# Side-chain replacements in a minibinder against a plasmid-related protein

The target was a plasmid-related protein from Pseudomonadota.

Target sequence: MHGLRRPLRILVGLPQLAELLHHSPDGLRVALRTSQPYALQIRQARVKIGRRVYFRTADIASYLSQAAA

Starting binder sequence: SEHLRLKNLMKPINGLKKILLKMLAASKDKEERKEIVEILKFLDKIAEKVIEKMAKHGMKKEVKRAKAIVKRDKAIRKALA

Folding the sequences together gives this model.
Amino acid sequence: MHGLRRPLRILVGLPQLAELLHHSPDGLRVALRTSQPYALQIRQARVKIGRRVYFRTADIASYLSQAAA
Amino acid sequence: SEHLRLKNLMKPINGLKKILLKMLAASKDKEERKEIVEILKFLDKIAEKVIEKMAKHGMKKEVKRAKAIVKRDKAIRKALA
């Protein structure tokens, strides 16, 4: 895993993602614990770095692509 | 409704583009900039697909606005890149 030292992953934080999806940050946290299909998709984008939760922007874009289909 | 679903897709698409354009403006790392541009192009493809669907549903105001935003954001990206 040579990319971990300098990954070129573009991340959005949980508050930014919540705003994009019309949730409060706590509302998004609660929604992501459910078994709803969109929650499963968004959880797949999640990356935890220390105590902070981020989301891979490319995976969020893929979620939007599937939602647009 | 399909009308509402399509309208509600444009906001997160445009919001994510706004975040990425800010990151592009601040980024000095060549590989980071390249990845941001790739995601921006992908989001524009999604926006264009949603615009096509909105046009098929007669959503003229939404189409006009969405096309203007896509055009504006492409110009900003090219100026930053």

All structures and binding outcomes here came from computed predictions, and none was measured.

## Step 1: I19W and I39H

In the starting binder, the initial baseline, I19 on helix 1 touched target Q16, while I39 on helix 2 lay against target I10, T57 and A58. Carrying I19W and I39H, the binder formed a predicted interaction far weaker than the baseline's, so both were dropped.

W19 reached target V12 and T57, and H39 added a hydrogen bond to the target A58 backbone. However, binder L20 lost target T57 and binder E32 lost target I10. The rings may have crowded their neighbours.

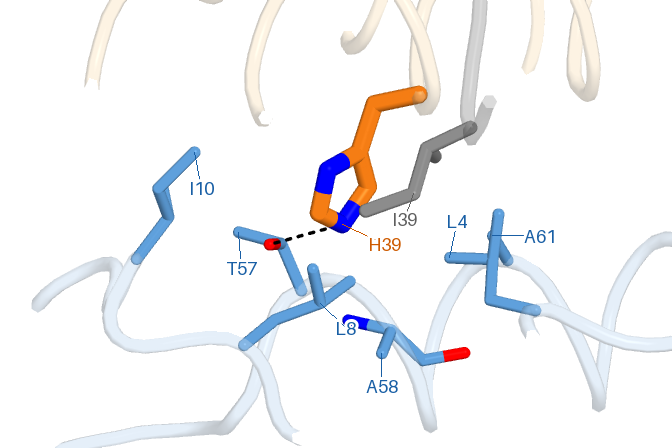
I39H near target I10, T57 and A58, with the old side chain gray, the new one orange and target residues blue. In every panel, a dashed line is a polar contact in that particular model; the text follows the consensus of the predictions, so the two can differ.

## Step 2: L43H and I46M

On helix 2, binder L43 rested on target A61, and I46 on target L64 and S65. With L43H and I46M introduced, the computed verdict was severe impairment, and the baseline stood.

The variant could not be placed reliably, leaving no contacts to interpret. A polar imidazole facing the target's alanine methyl group was one plausible liability.

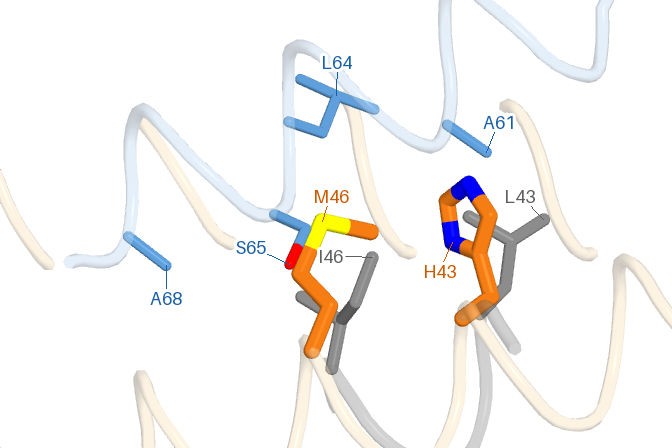
L43H and I46M beside target A61, L64, S65 and A68.

## Step 3: P12S and E38A

Binder P12, in helix 1, sat against target L20 and L64; E38, in helix 2, made no lasting target contact. Carrying P12S and E38A, the binder improved in predicted binding and became the new baseline.

S12 stayed against target L20 and hydrogen-bonded to its backbone and to target H22. Binder N8 also settled against that histidine, bonding to it through its own backbone. Serine supplied a hydroxyl and probably relieved the strain proline puts on a helix. A38 remained off the interface, though an indirect contribution could not be excluded.

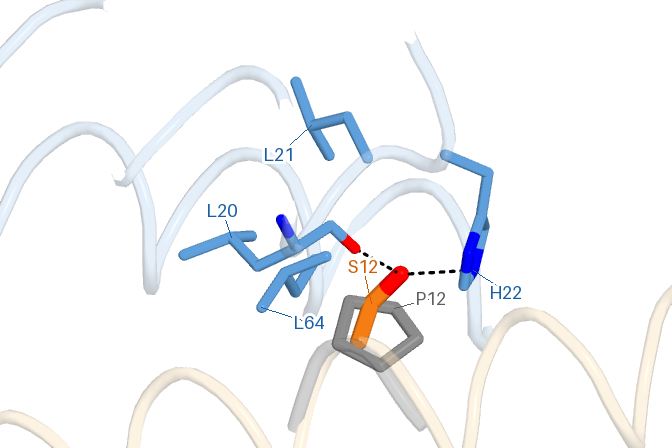
P12S among target L20, L21, H22 and L64.

## Step 4: R5K and I46M

Binder R5, early in helix 1, hydrogen-bonded to the backbone of target A67, and I46 lay on target L64 and S65. The R5K/I46M variant's predicted affinity sank far below the baseline, and it was discarded.

K5 found no stable partner, while M46 kept isoleucine's contacts. Binder L9 and S12 gained target L64, but S12 no longer packed against target L20. Lysine may have lacked arginine's reach, although I46M had now appeared in two poor variants and could share the blame.

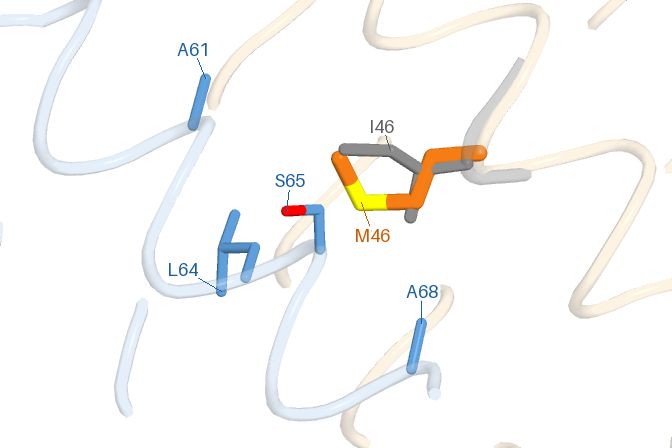
I46M next to target A61, L64, S65 and A68.

## Step 5: L16R and F42S

Binder L16, on helix 1, contacted target L20, T57 and A61, while F42, on helix 2, covered target A61, S62 and S65. Computed affinity after L16R and F42S stood far below that of the baseline, which was retained.

No trustworthy binding arrangement emerged. Arginine would have brought charge into a largely nonpolar patch, and serine would have removed a broad aromatic surface; either could have undermined the interface.

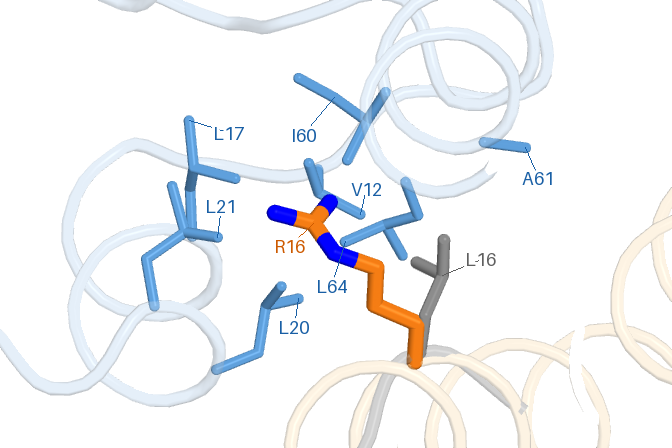
L16R, with the variant laid onto the earlier design's pose, near target L20, I60, A61 and L64.

## Step 6: L20F and K49V

Binder L20, on helix 1, touched target T57, and K49, on helix 2, only grazed target A68. When L20F and K49V were introduced, the modelled complex was much weaker, so neither was kept.

F20 extended to target I10, while binder E32 and I36 both lost that residue. V49 remained marginal. The phenyl ring probably intruded on helix 2's seat, though the replacements were not tested separately.

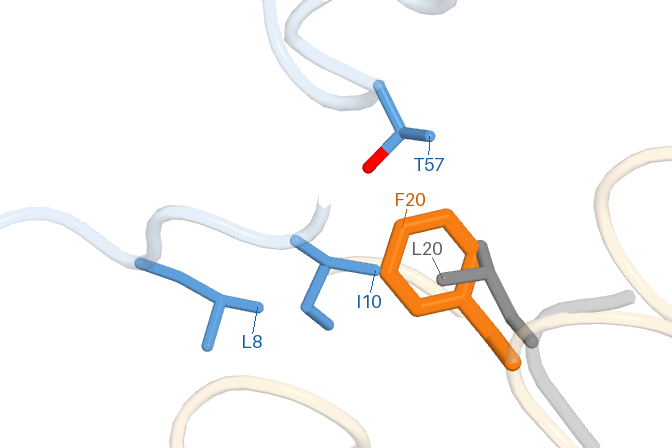
L20F beside target L8, I10 and T57.

## Step 7: E35D and I46T

On helix 2, binder E35 leaned on target I10, and I46 on target L64 and S65. Carrying E35D and I46T, the binder formed a stronger predicted interaction than the baseline, and both replacements were carried forward.

D35 lay against target R5 and P7, making a salt bridge with the arginine. T46 retained only target S65, while binder L9, S12 and I13 closed onto target L64; binder I39 lost target T57. The shorter acid seemed suited to the basic loop, and the smaller threonine may have let helix 1 settle closer. Their shares could not be separated.

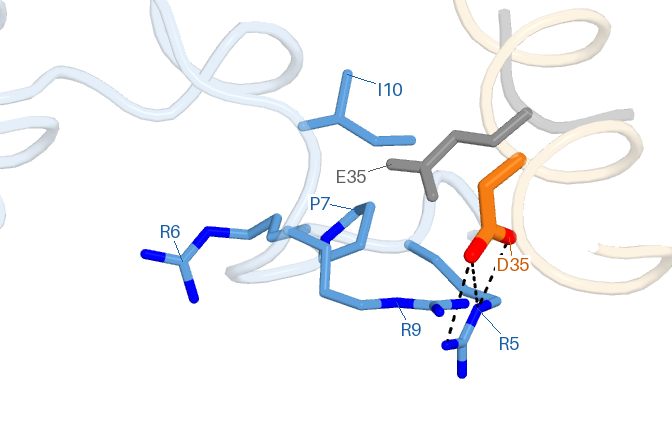
E35D beside the target loop bearing R5, P7, R9 and I10.

## Step 8: L9R and D35P

Binder L9, on helix 1, nestled against target L64, A67 and A68, and D35 held the salt bridge to target R5. With L9R and D35P introduced, the computed verdict was heavy impairment, and the baseline stayed.

The binder's new R9 paired with target E19 and touched H22, while P35 moved to target T57 and A58. Binder I13 lost target L64, and binder L16 lost target I60. Such different partners suggested a displaced binder, plausibly from charging a hydrophobic anchor, putting proline in a helix, or both.

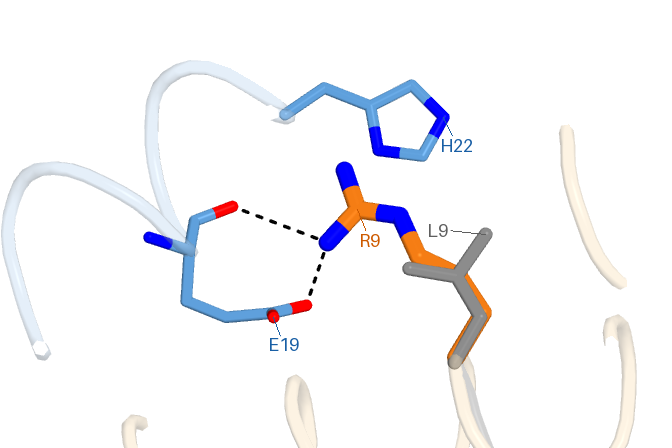
L9R near target E19 and H22, with the old binder laid onto the new pose.

## Step 9: I36Q and K49I

On helix 2, binder I36 contacted target I10, and K49 just brushed target S65. Carrying I36Q and K49I, the binder was essentially unchanged in predicted binding, and neither was adopted.

Q36 still lay on target I10, presumably through its methylene groups, and I49 reached target A68. The added contact was probably too peripheral to matter.

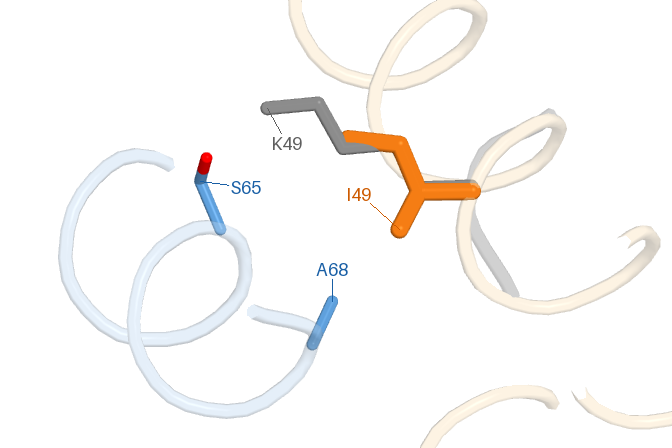
K49I near target S65 and A68.

## Step 10: S12Q and T46V

Binder S12 hydrogen-bonded to target H22 and the L20 backbone while touching target L20 and L64; binder T46 rested on target S65. The S12Q/T46V variant's predicted affinity fell below the baseline, and it was set aside.

Q12 kept only target L64. Binder N8 lost target H22, and binder D29 lost a salt bridge to target R9. Since V46 preserved threonine's contact, the likelier cause was glutamine being too long to reproduce serine's hydrogen bonds.

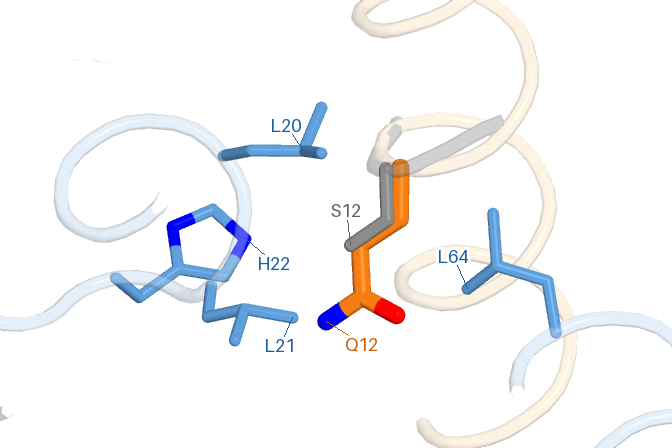
S12Q among target L20, L21, H22 and L64.

## Step 11: M23Y and D29E

Binder M23, on helix 1, skimmed target I10 and L11, while D29, in the following loop, paired with target R9. Computed affinity after M23Y and D29E stood about level with the baseline, which remained in place.

Y23 lay against target I10 and hydrogen-bonded to the backbone of strand residue L11, and E29 kept the salt bridge. The new bond may simply have replaced one to water.

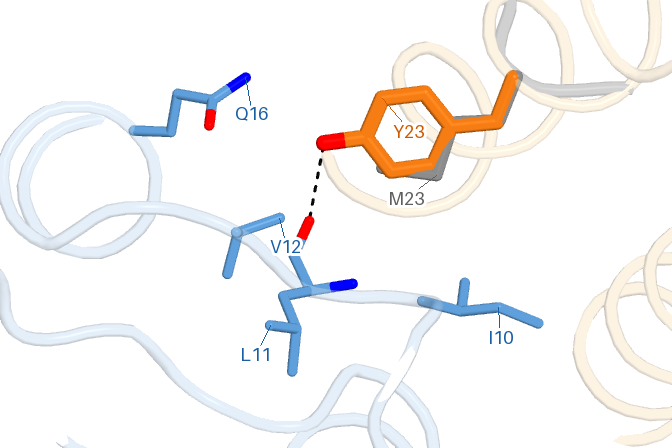
M23Y alongside target I10, L11, V12 and Q16.

## Step 12: K11Y and S12Y

On helix 1, binder K11 lay against target H22, and S12 bonded to that histidine and the target L20 backbone. When K11Y and S12Y were introduced, the modelled complex was far weaker, and both were rejected.

Y11 kept the histidine contact, and Y12 spread across target L20, L21, H22 and L64 without serine's hydrogen bonds. Binder N8 lost target H22, and binder L9 lost target L64. The bulk at position 12 probably propped helix 1 away.

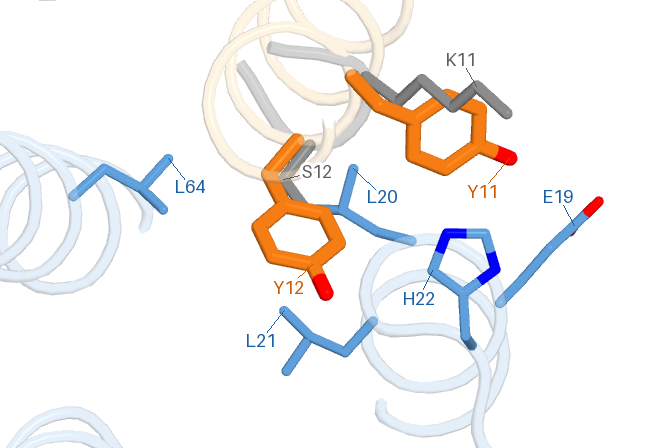
K11Y and S12Y near target L20, L21, H22 and L64.

## Step 13: N8E and D29N

Binder N8, on helix 1, touched target H22 and bonded to it through the binder's backbone; D29 paired with target R9. Carrying N8E and D29N, the binder formed a predicted interaction that roughly matched the baseline's, so neither was retained.

E8 preserved both interactions, unsurprisingly for the backbone bond. N29 gave up the salt bridge and scarcely reached target R9, suggesting that this ion pair contributed little.

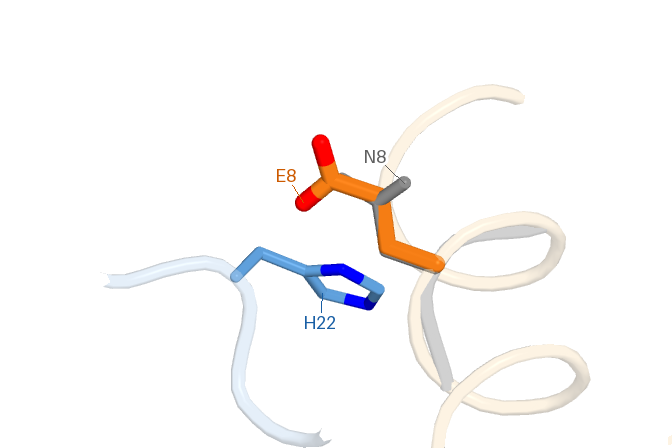
N8E beside target H22.

## Step 14: V50A and K53V

Along helix 2, binder V50 grazed target A68, and K53 hydrogen-bonded to the backbones of target A68 and A69. With V50A and K53V introduced, the computed verdict was no appreciable change, and the baseline held.

Both new residues only brushed target A68, and binder T46 gained target L64. The lysine's bonds to the end of the target chain were apparently dispensable, perhaps because they competed with solvent.

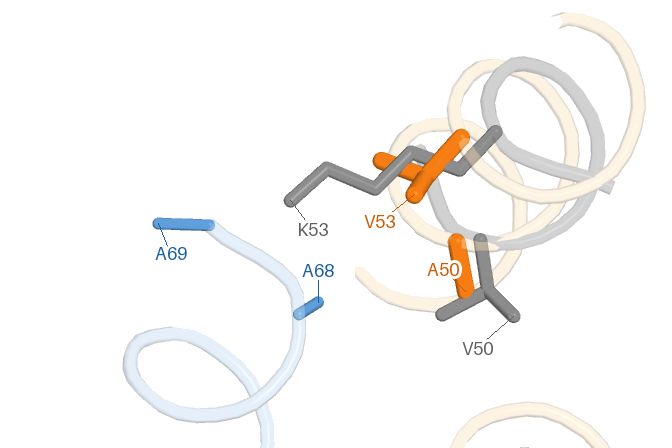
V50A and K53V near target A68 and A69.

## Step 15: L9Y and T46K

Binder L9 fitted against target L64, A67 and A68, with T46 on the neighbouring target S65. Carrying L9Y and T46K, the binder was greatly impaired in predicted binding, and the variant was abandoned.

Its position on the target was too uncertain to assign contacts. Both replacements added bulk against the same target helix, where there may have been little room.

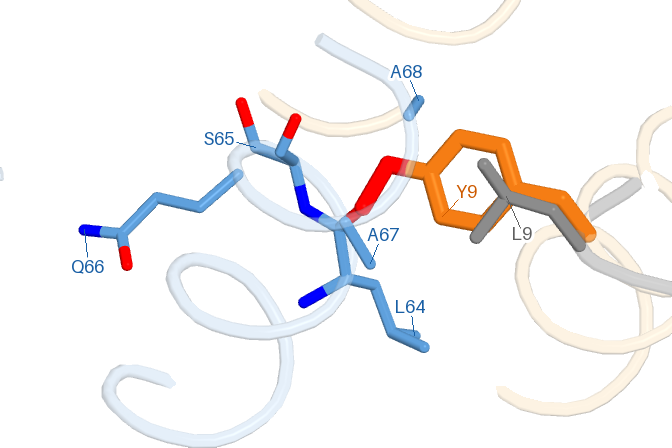
L9Y near target L64, S65, A67 and A68.

## Step 16: K11R and L43F

Binder K11 touched target H22, and L43 sat on target A61. The K11R/L43F variant's predicted affinity dropped below the baseline, so neither went forward.

R11 kept the histidine contact, and F43 added target L64. Yet binder L16 lost target T57, and S12 stopped packing against target L20. The larger ring may have nudged helix 1 aside, though K11R could not be cleared.

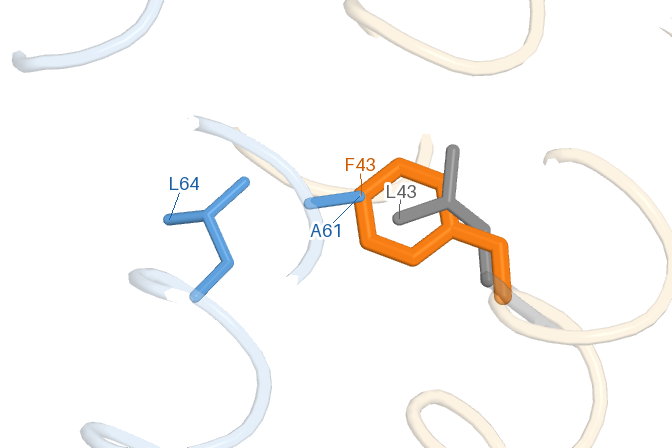
L43F against target A61 and L64.

## Step 17: N8D and I19L

On helix 1, binder N8 engaged target H22, and I19 now rested on target V12. Computed affinity after N8D and I19L stood roughly level with the baseline, and neither was kept.

D8 maintained the contact and backbone bond with target H22, while L19 only skimmed target V12, Q16 and L20. Close packing at position 19 thus seemed unnecessary.

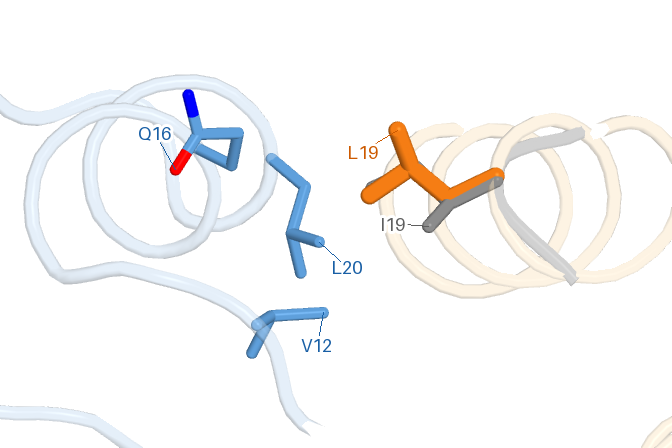
I19L near target V12, Q16 and L20.

## The final design

The best design came from step 7 and carried P12S, E35D, E38A and I46T. It was predicted to bind far better than the start, with a confidently modelled interface.

Final binder sequence: SEHLRLKNLMKSINGLKKILLKMLAASKDKEERKDIVAILKFLDKTAEKVIEKMAKHGMKKEVKRAKAIVKRDKAIRKALA

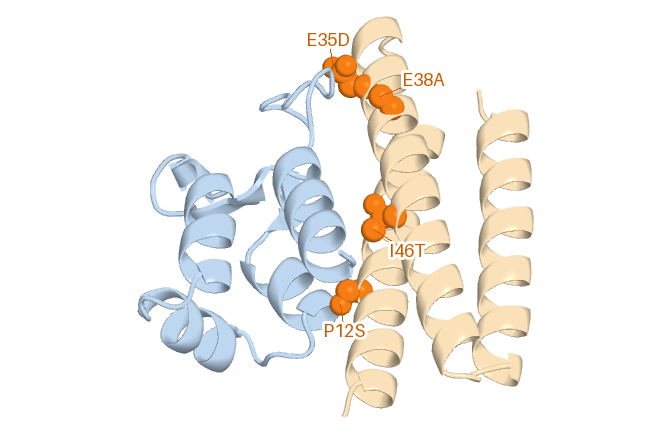
The whole final complex, with the target pale blue, the binder pale orange and side chains differing from the start as orange spheres.

## What this target wanted

Because replacements came in pairs, preferences at single positions remained inferences. The predictions favored a hydrophobic core of binder L9, I13, L16, F42 and L43 against target L20 and the helix from T57 to A68, with binder L20 and I39 beside it at target T57 and I10, respectively.

Around that core they favored compact polar residues: serine at binder position 12 for target H22 and the L20 backbone, aspartate at 35 for target R5, and threonine at 46 against target S65. Binder R5, bonded to the target A67 backbone, also seemed worth keeping. Binder positions 8, 23, 29, 36, 50 and 53 tolerated the substitutions tried.

The predictions argued against charge at binder positions 9 and 16, larger rings at 9, 12, 19, 20, 39 and 43, shrinking F42, long side chains at 12 and 46, and proline at 35. Added contacts often came at the cost of existing ones, so the models favored side chains that left both helices closely seated on the target.